# Mutating a nanobody against [ribosomal protein bS18]-alanine N-acetyltransferase

Target, the enzyme from Gammaproteobacteria: MSAEARTRPELRRMQLADIDRVMVIERQAYDYPWTARIFQDCLKVGYDGWVLSVDGRQVGHAILTVAAGEAHLLNLTVDPRWQGYGLGRFMLRRLLGYACGERAEALFLEVRPSNAAAVQLYRSEGFEHIGTRPRYYPLPSGREDAWVLRRSCEEPAGA

Starting nanobody, numbered sequentially along the chain: EVQLVESGGGLVQPGGSLTLSCAASGFTIILKDMAWYRQAPGKKRELVAGIFFLDYINYDDSVKGRFTISRDNAKNSVYLQMNSLRAEDTAVYYCAREPLFSTDREADVWGQGTLVTVSS

Structure prediction before any mutation:
């Protein structure tokens, strides 16, 4: 068996028909998942939905919007059974490239401070903490802040 | 062309109720962060209630249990039901749209406001 038999991750546009599979992953990934209706509304209002596949298997998704010179990454999700293989970073880099190519000046996102893996991913990819939405995310016994992170679309140094 | 228009303010006795309405035009409220603010004379404008694009809801502590924010996407409208009104609720109430991921709860669209007076 050669190492070349491994398939590469692929990212494609989300369609309404994908949402049932999106919801399987979304419910597995979060204690407080988005609803199918929220994903449907995103597509209806023209937000950019994306599906990640590995070897023909849907393993992740994202929702991005680009408007008025800003990009907002609303959802970035990898199937928990596929985490630890760099797929979140793969999607993030592709979506940042897409957003910057659509004339966004920066990409914004929100994250639970307690999601250490996501925070580390975003910081390693040049996102900076620019503010906090107090008591935004639900918890079983209260609420957790959302950290707002930002990364510029400026060209890398030496470009 | 982007507008928010409040209605439903007026004079009410302590303990009474009012419903404020906010009609949006020029944009859809679907997946938008929407909020009610109020400003009493001589005071800063303060958040009363917010409804986020994921339908998470936040209330100022002074109104929890008395006020309810809601939205009707079909009517492109946001509502504030105010019960058990008190004199300190007297203020001009503003409907607002907030930018996604706003960190300081600053609105990018404001209505003109509707006056609520709670007085005997």
């Amino acid at each position: 068996m050669s190492a070349e038999a491994r398939t590469r991750p692929e990212l494609r546009r989300m369609q309404l028909a994908d949402i049932d599979r999106v919801m399987v992953i979304e419910r597995q990934a979060y204690d407080y998942p988005w609803t199918a209706r929220i994903f449907q509304d995103c597509l209806k209002v023209g937000y950019d939905g994306w599906v990640l596949s590995v070897d023909g298997r849907q393993v992740g998704h994202a929702i991005l919007t680009v408007a008025a010179g800003e990009a907002h990454l609303l959802n970035l999700t990898v199937d928990p059974r596929w985490q630890g293989y760099g797929l979140g970073r793969f999607m993030l880099r592709r979506l940042l490239g897409y957003a910057c190519g659509e004339r966004a000046e920066a990409l914004f996102l929100e994250v639970r401070p307690s999601n250490a893996a996501a925070v580390q991913l975003y910081r390693s990819e040049g996102f900076e903490h620019i503010g906090t939405r107090p008591r935004y995310y639900p918890l079983p016994s209260g609420r957790e802040d959302a950290w707002v992170l930002r990364r510029s679309c400026e060209e890398p140094a030496g470009a | 062309e982007v507008q928010l228009v409040e209605s439903g303010g007026g004079l009410v006795q302590p303990g009474g109720s009012l419903t404020l309405s906010c009609a949006a035009s020029g944009f859809t409220i679907i997946l938008k962060d929407m909020a009610w603010y109020r400003q009493a004379p001589g005071k800063k404008r303060e958040l009363v209630a917010g409804i986020f694009f994921l339908d998470y809801i936040n209330y100022d502590d002074s109104v929890k249990g008395r006020f309810t924010i809601s939205r009707d996407n079909a009517k492109n409208s946001v509502y504030l039901q105010m019960n058990s009104l008190r004199a300190e609720d007297t203020a001009v109430y503003y409907c607002a749209r907030e930018p996604l991921f706003s960190t300081d709860r600053e609105a990018d669209v404001w209505g003109q406001g509707t006056l609520v007076t709670v007085s005997s």

All structures and changes in binding described here were computed, not measured.

## Leu54 to Met, Leu100 to Asp and Ser102 to Trp

These three mutations gave a far worse predicted binder. Originally, Leu54 in CDR2 lay against the target's Trp34 and Ile38. In CDR3, Leu100 grazed the target's Tyr47, His72 and Leu74, and Ser102 its Arg133. The mutant could not be placed reliably on the target, so its contacts offered no explanation, and the starting design was kept.

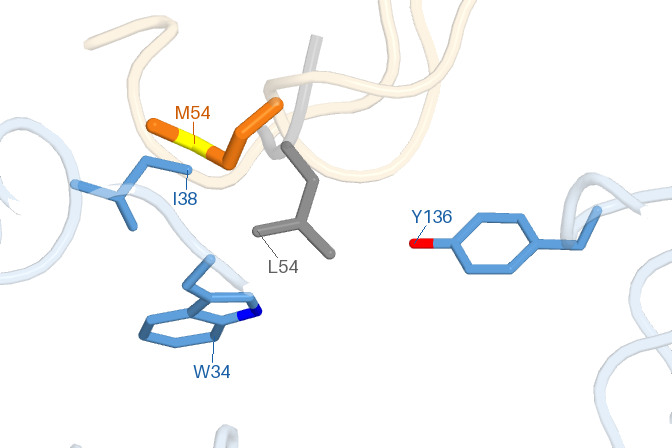
Leu54 to Met near target Trp34, Ile38 and Tyr136, with the old side chain gray, the new one orange and target residues blue. The close-ups each come from a single predicted structure, whose polar contacts are dashed; some don't hold up in repeat predictions, and the text doesn't count them.

## Leu100 to Arg

With Leu100 to Arg, the modelled complex seemed more tightly bound. Where leucine had made only glancing contacts, arginine hydrogen-bonded to the target's Tyr47, rested against its Leu74 and formed a backbone hydrogen bond with its Arg133. A long hydrocarbon stem ending in hydrogen-bond donors probably suited this partly polar patch. This mutant became the running best.

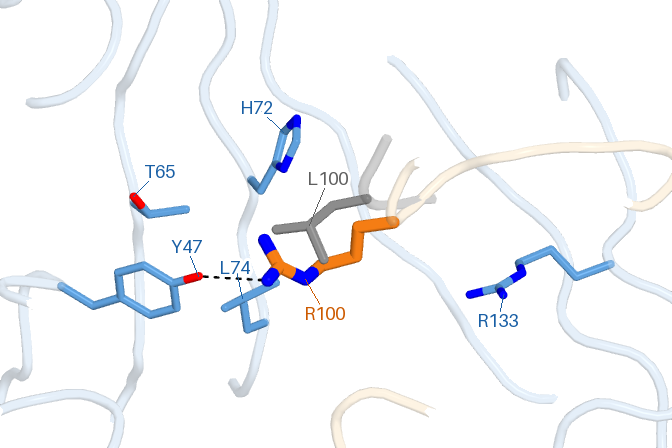
Leu100 to Arg among target Tyr47, His72, Leu74 and Arg133.

## Arg100 to Glu

Carrying Arg100 to Glu, the nanobody was predicted to bind far less readily. Arginine's contacts gave way to a faint touch on target Tyr47, and the binder's Lys64 came close to the like-charged target Arg135. Glutamate is shorter and oppositely charged, and either difference may have mattered. Arg100 stayed.

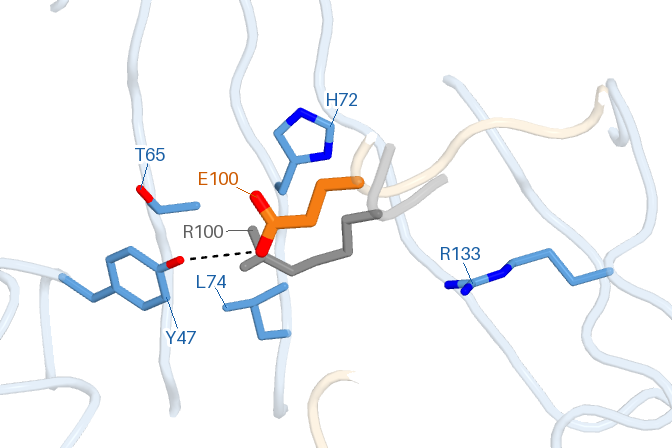
Arg100 to Glu among target Tyr47, His72, Leu74 and Arg133.

## Asp33 to Trp, Phe52 to Gln and Phe53 to His

In brief, the prediction for this trio was far worse. Asp33 in CDR1 had formed a salt bridge with target Arg133, while in CDR2, Phe52 had met target Tyr136 and Phe53 target Trp34 and Leu74. No dependable model of the complex emerged. Losing a charge pair and hydrophobic surface together was a plausible cause, but no single mutation could be blamed. All three were dropped.

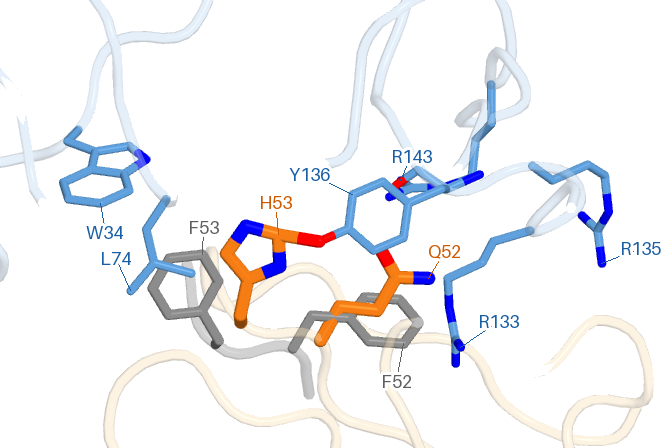
Phe53 to His and Phe52 to Gln near target Trp34, Leu74, Arg133 and Tyr136.

## Leu54 to Ala, Glu98 to Ile and Arg105 to Asn

Against the running best, this mutant won on predicted affinity. Ala54 preserved contact with target Trp34 despite its smaller size. In CDR3, Ile98 brushed target Arg133, whereas glutamate had lacked a steady partner. Arg105 had only skimmed target Pro134, but Asn105 hydrogen-bonded to that residue's backbone and to target Arg133.

Elsewhere, the binder's Asn58 gained contact with target Arg143, and its Asp104 a backbone hydrogen bond with target Thr132. A neutral amide probably suited this arginine-rich region better than another positive charge, although Asn105 was never tested alone. All three mutations were carried forward.

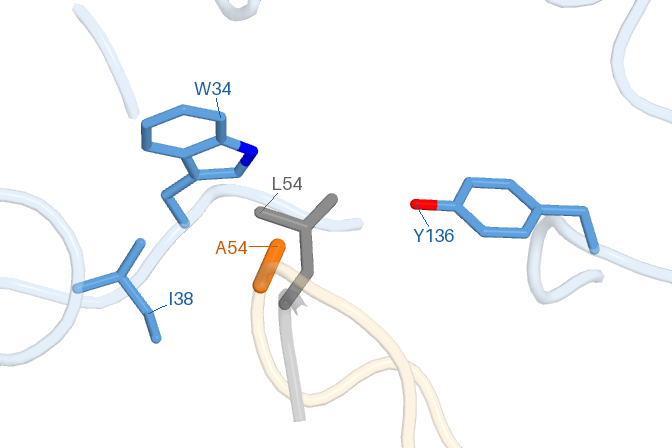
Leu54 to Ala near target Trp34, Ile38 and Tyr136.

## Asn58 to Gln, Arg100 to Tyr and Ser102 to Leu

This combination made a much poorer binder in the prediction. Gln58 in CDR2 gave up target Arg143 for slight contacts with target Pro134 and Arg135, and Leu102 lost serine's backbone hydrogen bond to target Arg133. Tyr100 settled against target His72 and Leu74, where arginine had only grazed Leu74 in the latest model.

The binder's Tyr56 and Asn105 also lost hydrogen bonds to the target backbone. Extra packing apparently could not offset these losses, though the mutations' separate effects were unknown. None was kept.

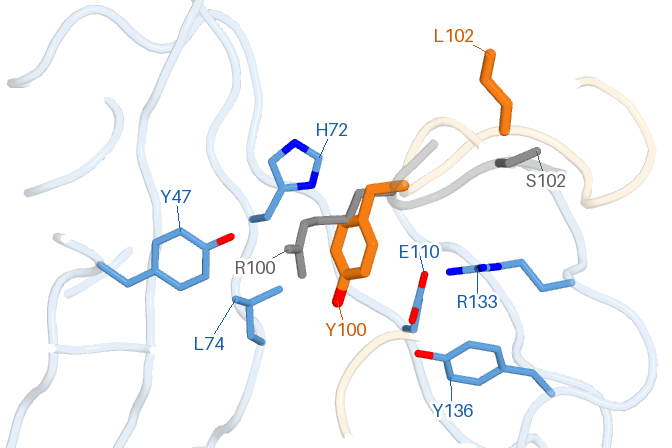
Arg100 to Tyr and Ser102 to Leu near target Tyr47, His72, Leu74 and Arg133.

## Phe52 to Leu

With Phe52 to Leu, the computed complex seemed about as tightly bound as before. Both side chains leaned on target Tyr136, suggesting that this contact did not need an aromatic ring. The running best retained Phe52.

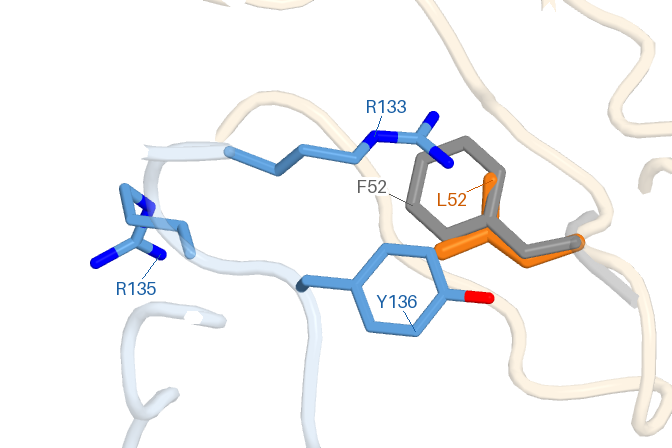
Phe52 to Leu beside target Arg133, Arg135 and Tyr136.

## Asp104 to Gly

After Asp104 to Gly, the nanobody was expected to bind more readily. This CDR3 position kept its backbone-to-backbone hydrogen bond with target Thr132, which required no side chain, and neighbouring Asn105 gained packing against target Arg133. Glycine's flexibility may have let the loop settle more closely. The mutation joined the running best.

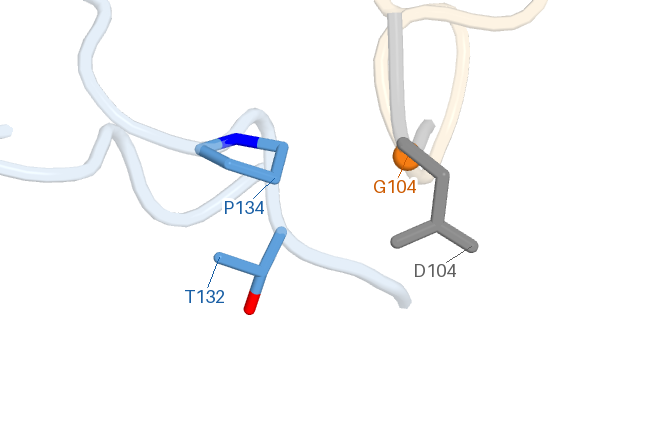
Asp104 to Gly beside target Thr132 and Pro134.

## Ile57 to Leu

In a word, the predicted effect of Ile57 to Leu was neutral. Either residue at this CDR2 position made a backbone hydrogen bond to target Arg143, so side-chain branching seemed to matter little. The running best was unchanged.

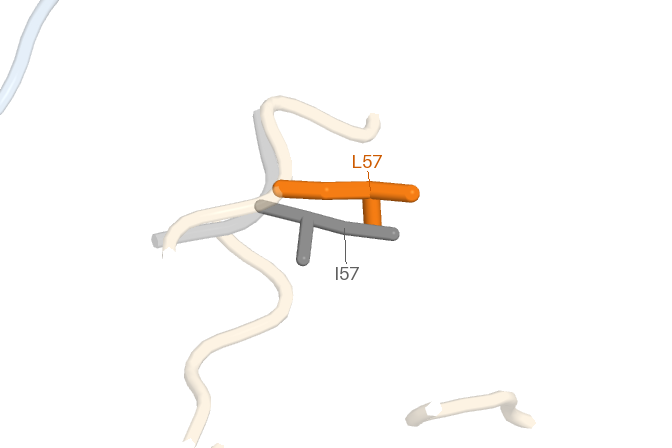
Ile57 to Leu, with no target residue near enough to draw.

## Ile29 to Val, Ile57 to Leu and Thr103 to Ile

This triple mutant beat the running best on computed affinity. Position 29 in CDR1 had no stable target contact before or after, and Leu57 preserved the bond to target Arg143. In CDR3, Ile103 kept threonine's contact with target Gly131 and also reached target Val148, although the binder's Tyr56 lost its hydrogen bond to the backbone of target Tyr32.

Since Leu57 alone had been neutral, the added hydrophobic contact was the likeliest explanation, but a contribution from Val29 could not be excluded. All three were kept.

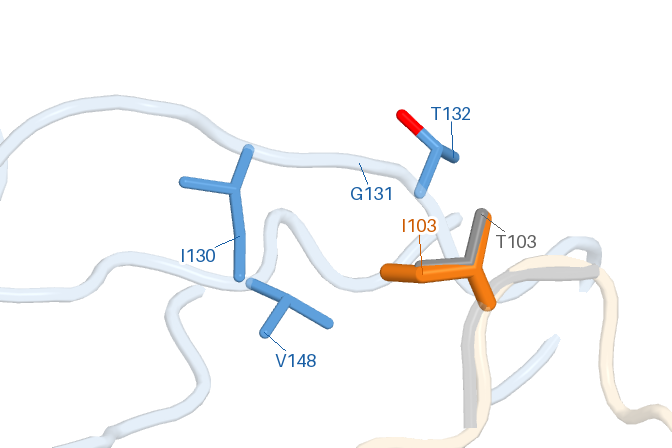
Thr103 to Ile beside target Ile130, Gly131, Thr132 and Val148.

## Pro99 to Trp

Pro99 to Trp yielded a far weaker predicted binder. Proline had only brushed target Arg133, and tryptophan found no steady partner. Further along CDR3, Arg100 lost contact with target Leu74, Phe101 its backbone hydrogen bond to target Glu110, and Ile103 its contact with target Val148. Proline's rigid ring may have shaped the loop, or tryptophan may have been too bulky. Pro99 remained.

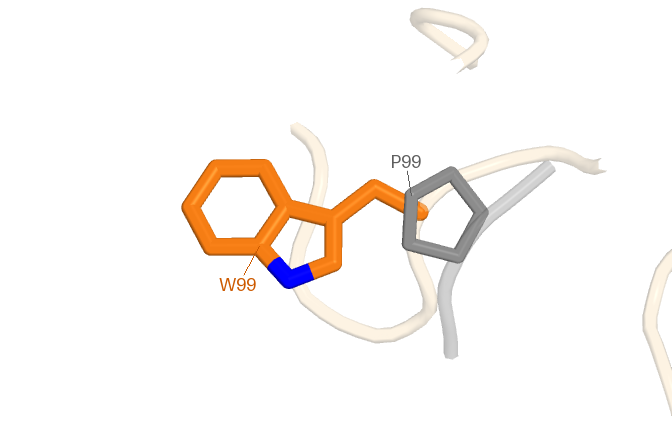
Pro99 to Trp, with no target residue near enough to draw.

## Leu31 to Phe

With Leu31 to Phe, the modelled complex seemed more loosely bound. This CDR1 residue still met the target's Asp41, Cys42 and Tyr47 but traded target Ile38 for Val45, while the binder's Phe53 lost contact with target Cys42. The larger ring perhaps fitted less well against the target helix. Leu31 was retained.

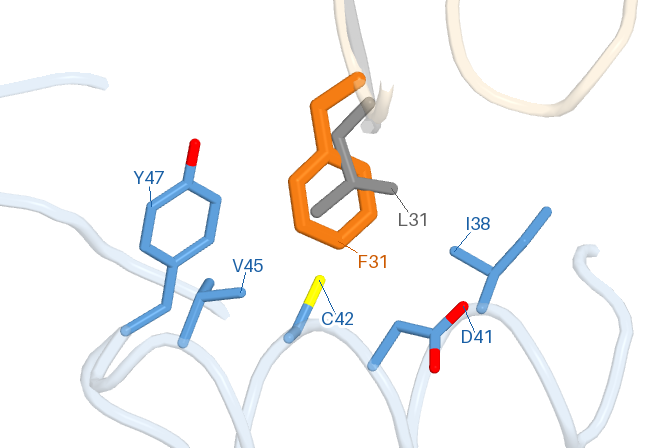
Leu31 to Phe against target Ile38, Asp41, Cys42, Val45 and Tyr47.

## Phe52 to Asn

Given Phe52 to Asn, the nanobody was predicted to bind more readily. Asparagine stayed against target Tyr136 and added a hydrogen bond to it. Neither the phenylalanine nor the leucine side chain could make that bond, which may explain why those two had tied.

Other contacts shifted too. The binder's Leu31 reached target Val45, its Asp55 met target Ile38, and its Tyr56 regained the bond to target Tyr32 while leaving Tyr136. Its Phe53 lost contact with target Cys42, and its Asn58 a bond to the backbone of target Arg135. This mutant became the running best.

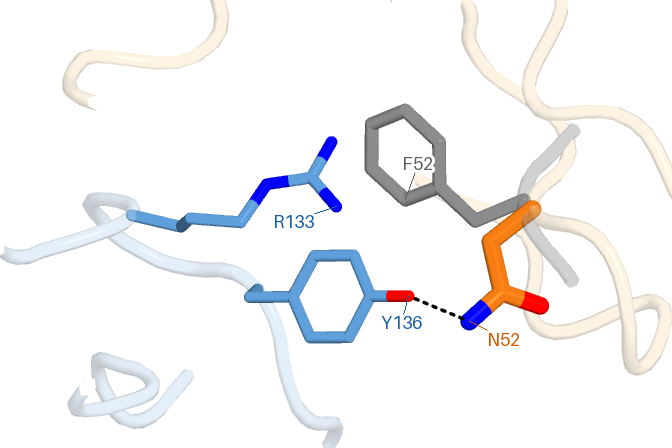
Phe52 to Asn beside target Arg133 and Tyr136.

## Ser102 to Asp

Put simply, Ser102 to Asp was far worse in the prediction. An acid near target Arg133 might look attractive, but aspartate scarcely reached it and lost serine's backbone hydrogen bond. The binder's Phe101 and Asn58 also lost hydrogen bonds, to target Glu110 and Arg143 respectively. New contacts, including a salt bridge from binder Asp61 to target Arg135, did not compensate. The loop probably needed a small, uncharged residue here, and Ser102 stayed.

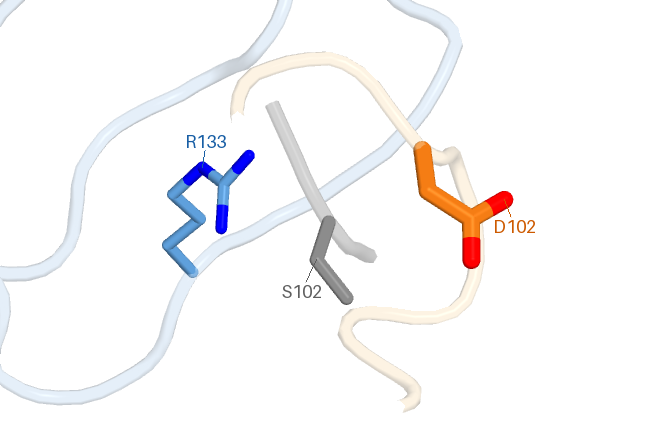
Ser102 to Asp beside target Arg133.

## Ile30 to Leu, Leu31 to Phe and Arg100 to Tyr

Against the running best, this mutant lost heavily on predicted affinity. Ile30 in CDR1 had sat against target Asp41 and Val45, which leucine only skimmed. Phe31, already unfavorable alone, again lost target Ile38, as did the binder's Asp55. Tyr100 kept the hydrogen bond to target Tyr47 and contact with His72 but lost target Leu74. These packing losses may have added up, and the mutant was discarded.

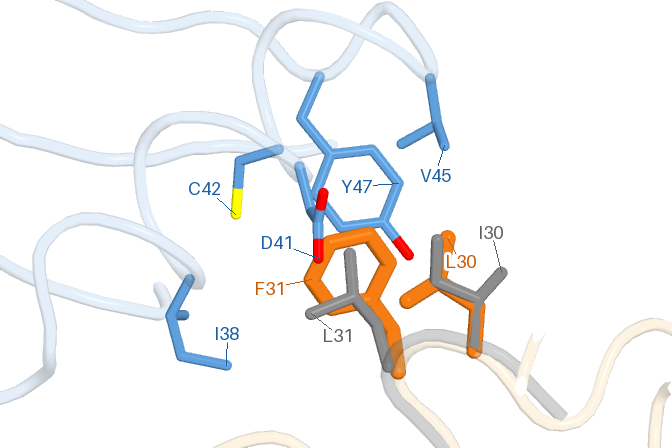
Leu31 to Phe and Ile30 to Leu against target Ile38, Asp41, Cys42, Val45 and Tyr47.

## The overall best design and what the target favored

The overall best design was: EVQLVESGGGLVQPGGSLTLSCAASGFTVILKDMAWYRQAPGKKRELVAGINFADYLNYDDSVKGRFTISRDNAKNSVYLQMNSLRAEDTAVYYCARIPRFSIGNEADVWGQGTLVTVSS

Its modelled interface was confident, and its predicted binding far better than at the start. It carried Ile29 to Val, Phe52 to Asn, Leu54 to Ala, Ile57 to Leu, Glu98 to Ile, Leu100 to Arg, Thr103 to Ile, Asp104 to Gly and Arg105 to Asn.

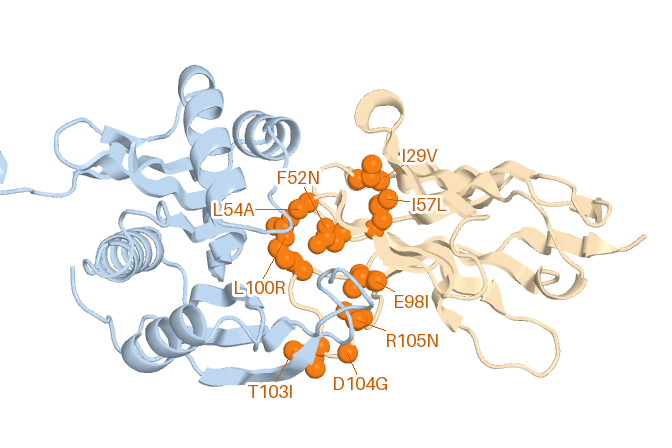
The final complex, with the target pale blue, the binder pale orange and side chains that differ from the start as orange spheres.

The predictions favored a binder with aliphatic Ile30 and Leu31 against the target helix around Asp41, and Ile103 against target Val148. Aromatic residues supplied further packing: Phe53 on target Trp34 and Leu74, Tyr56 on target Tyr137 and Pro138, and Phe101 on the target strands around His72 and Phe108.

They also favored well-placed polar side chains, with a long Arg100 reaching target Tyr47 and a compact Asn52 bonding to target Tyr136. Target Arg133 was held by the binder's acidic Asp33, small Ser102 and neutral Asn105, while Pro99 and Gly104 probably supported the shape of CDR3.

The predictions disfavored acids at binder positions 100 and 102 and bulky aromatics at 31 and 99. Each of these, tested alone, cost contacts that the running best had already made.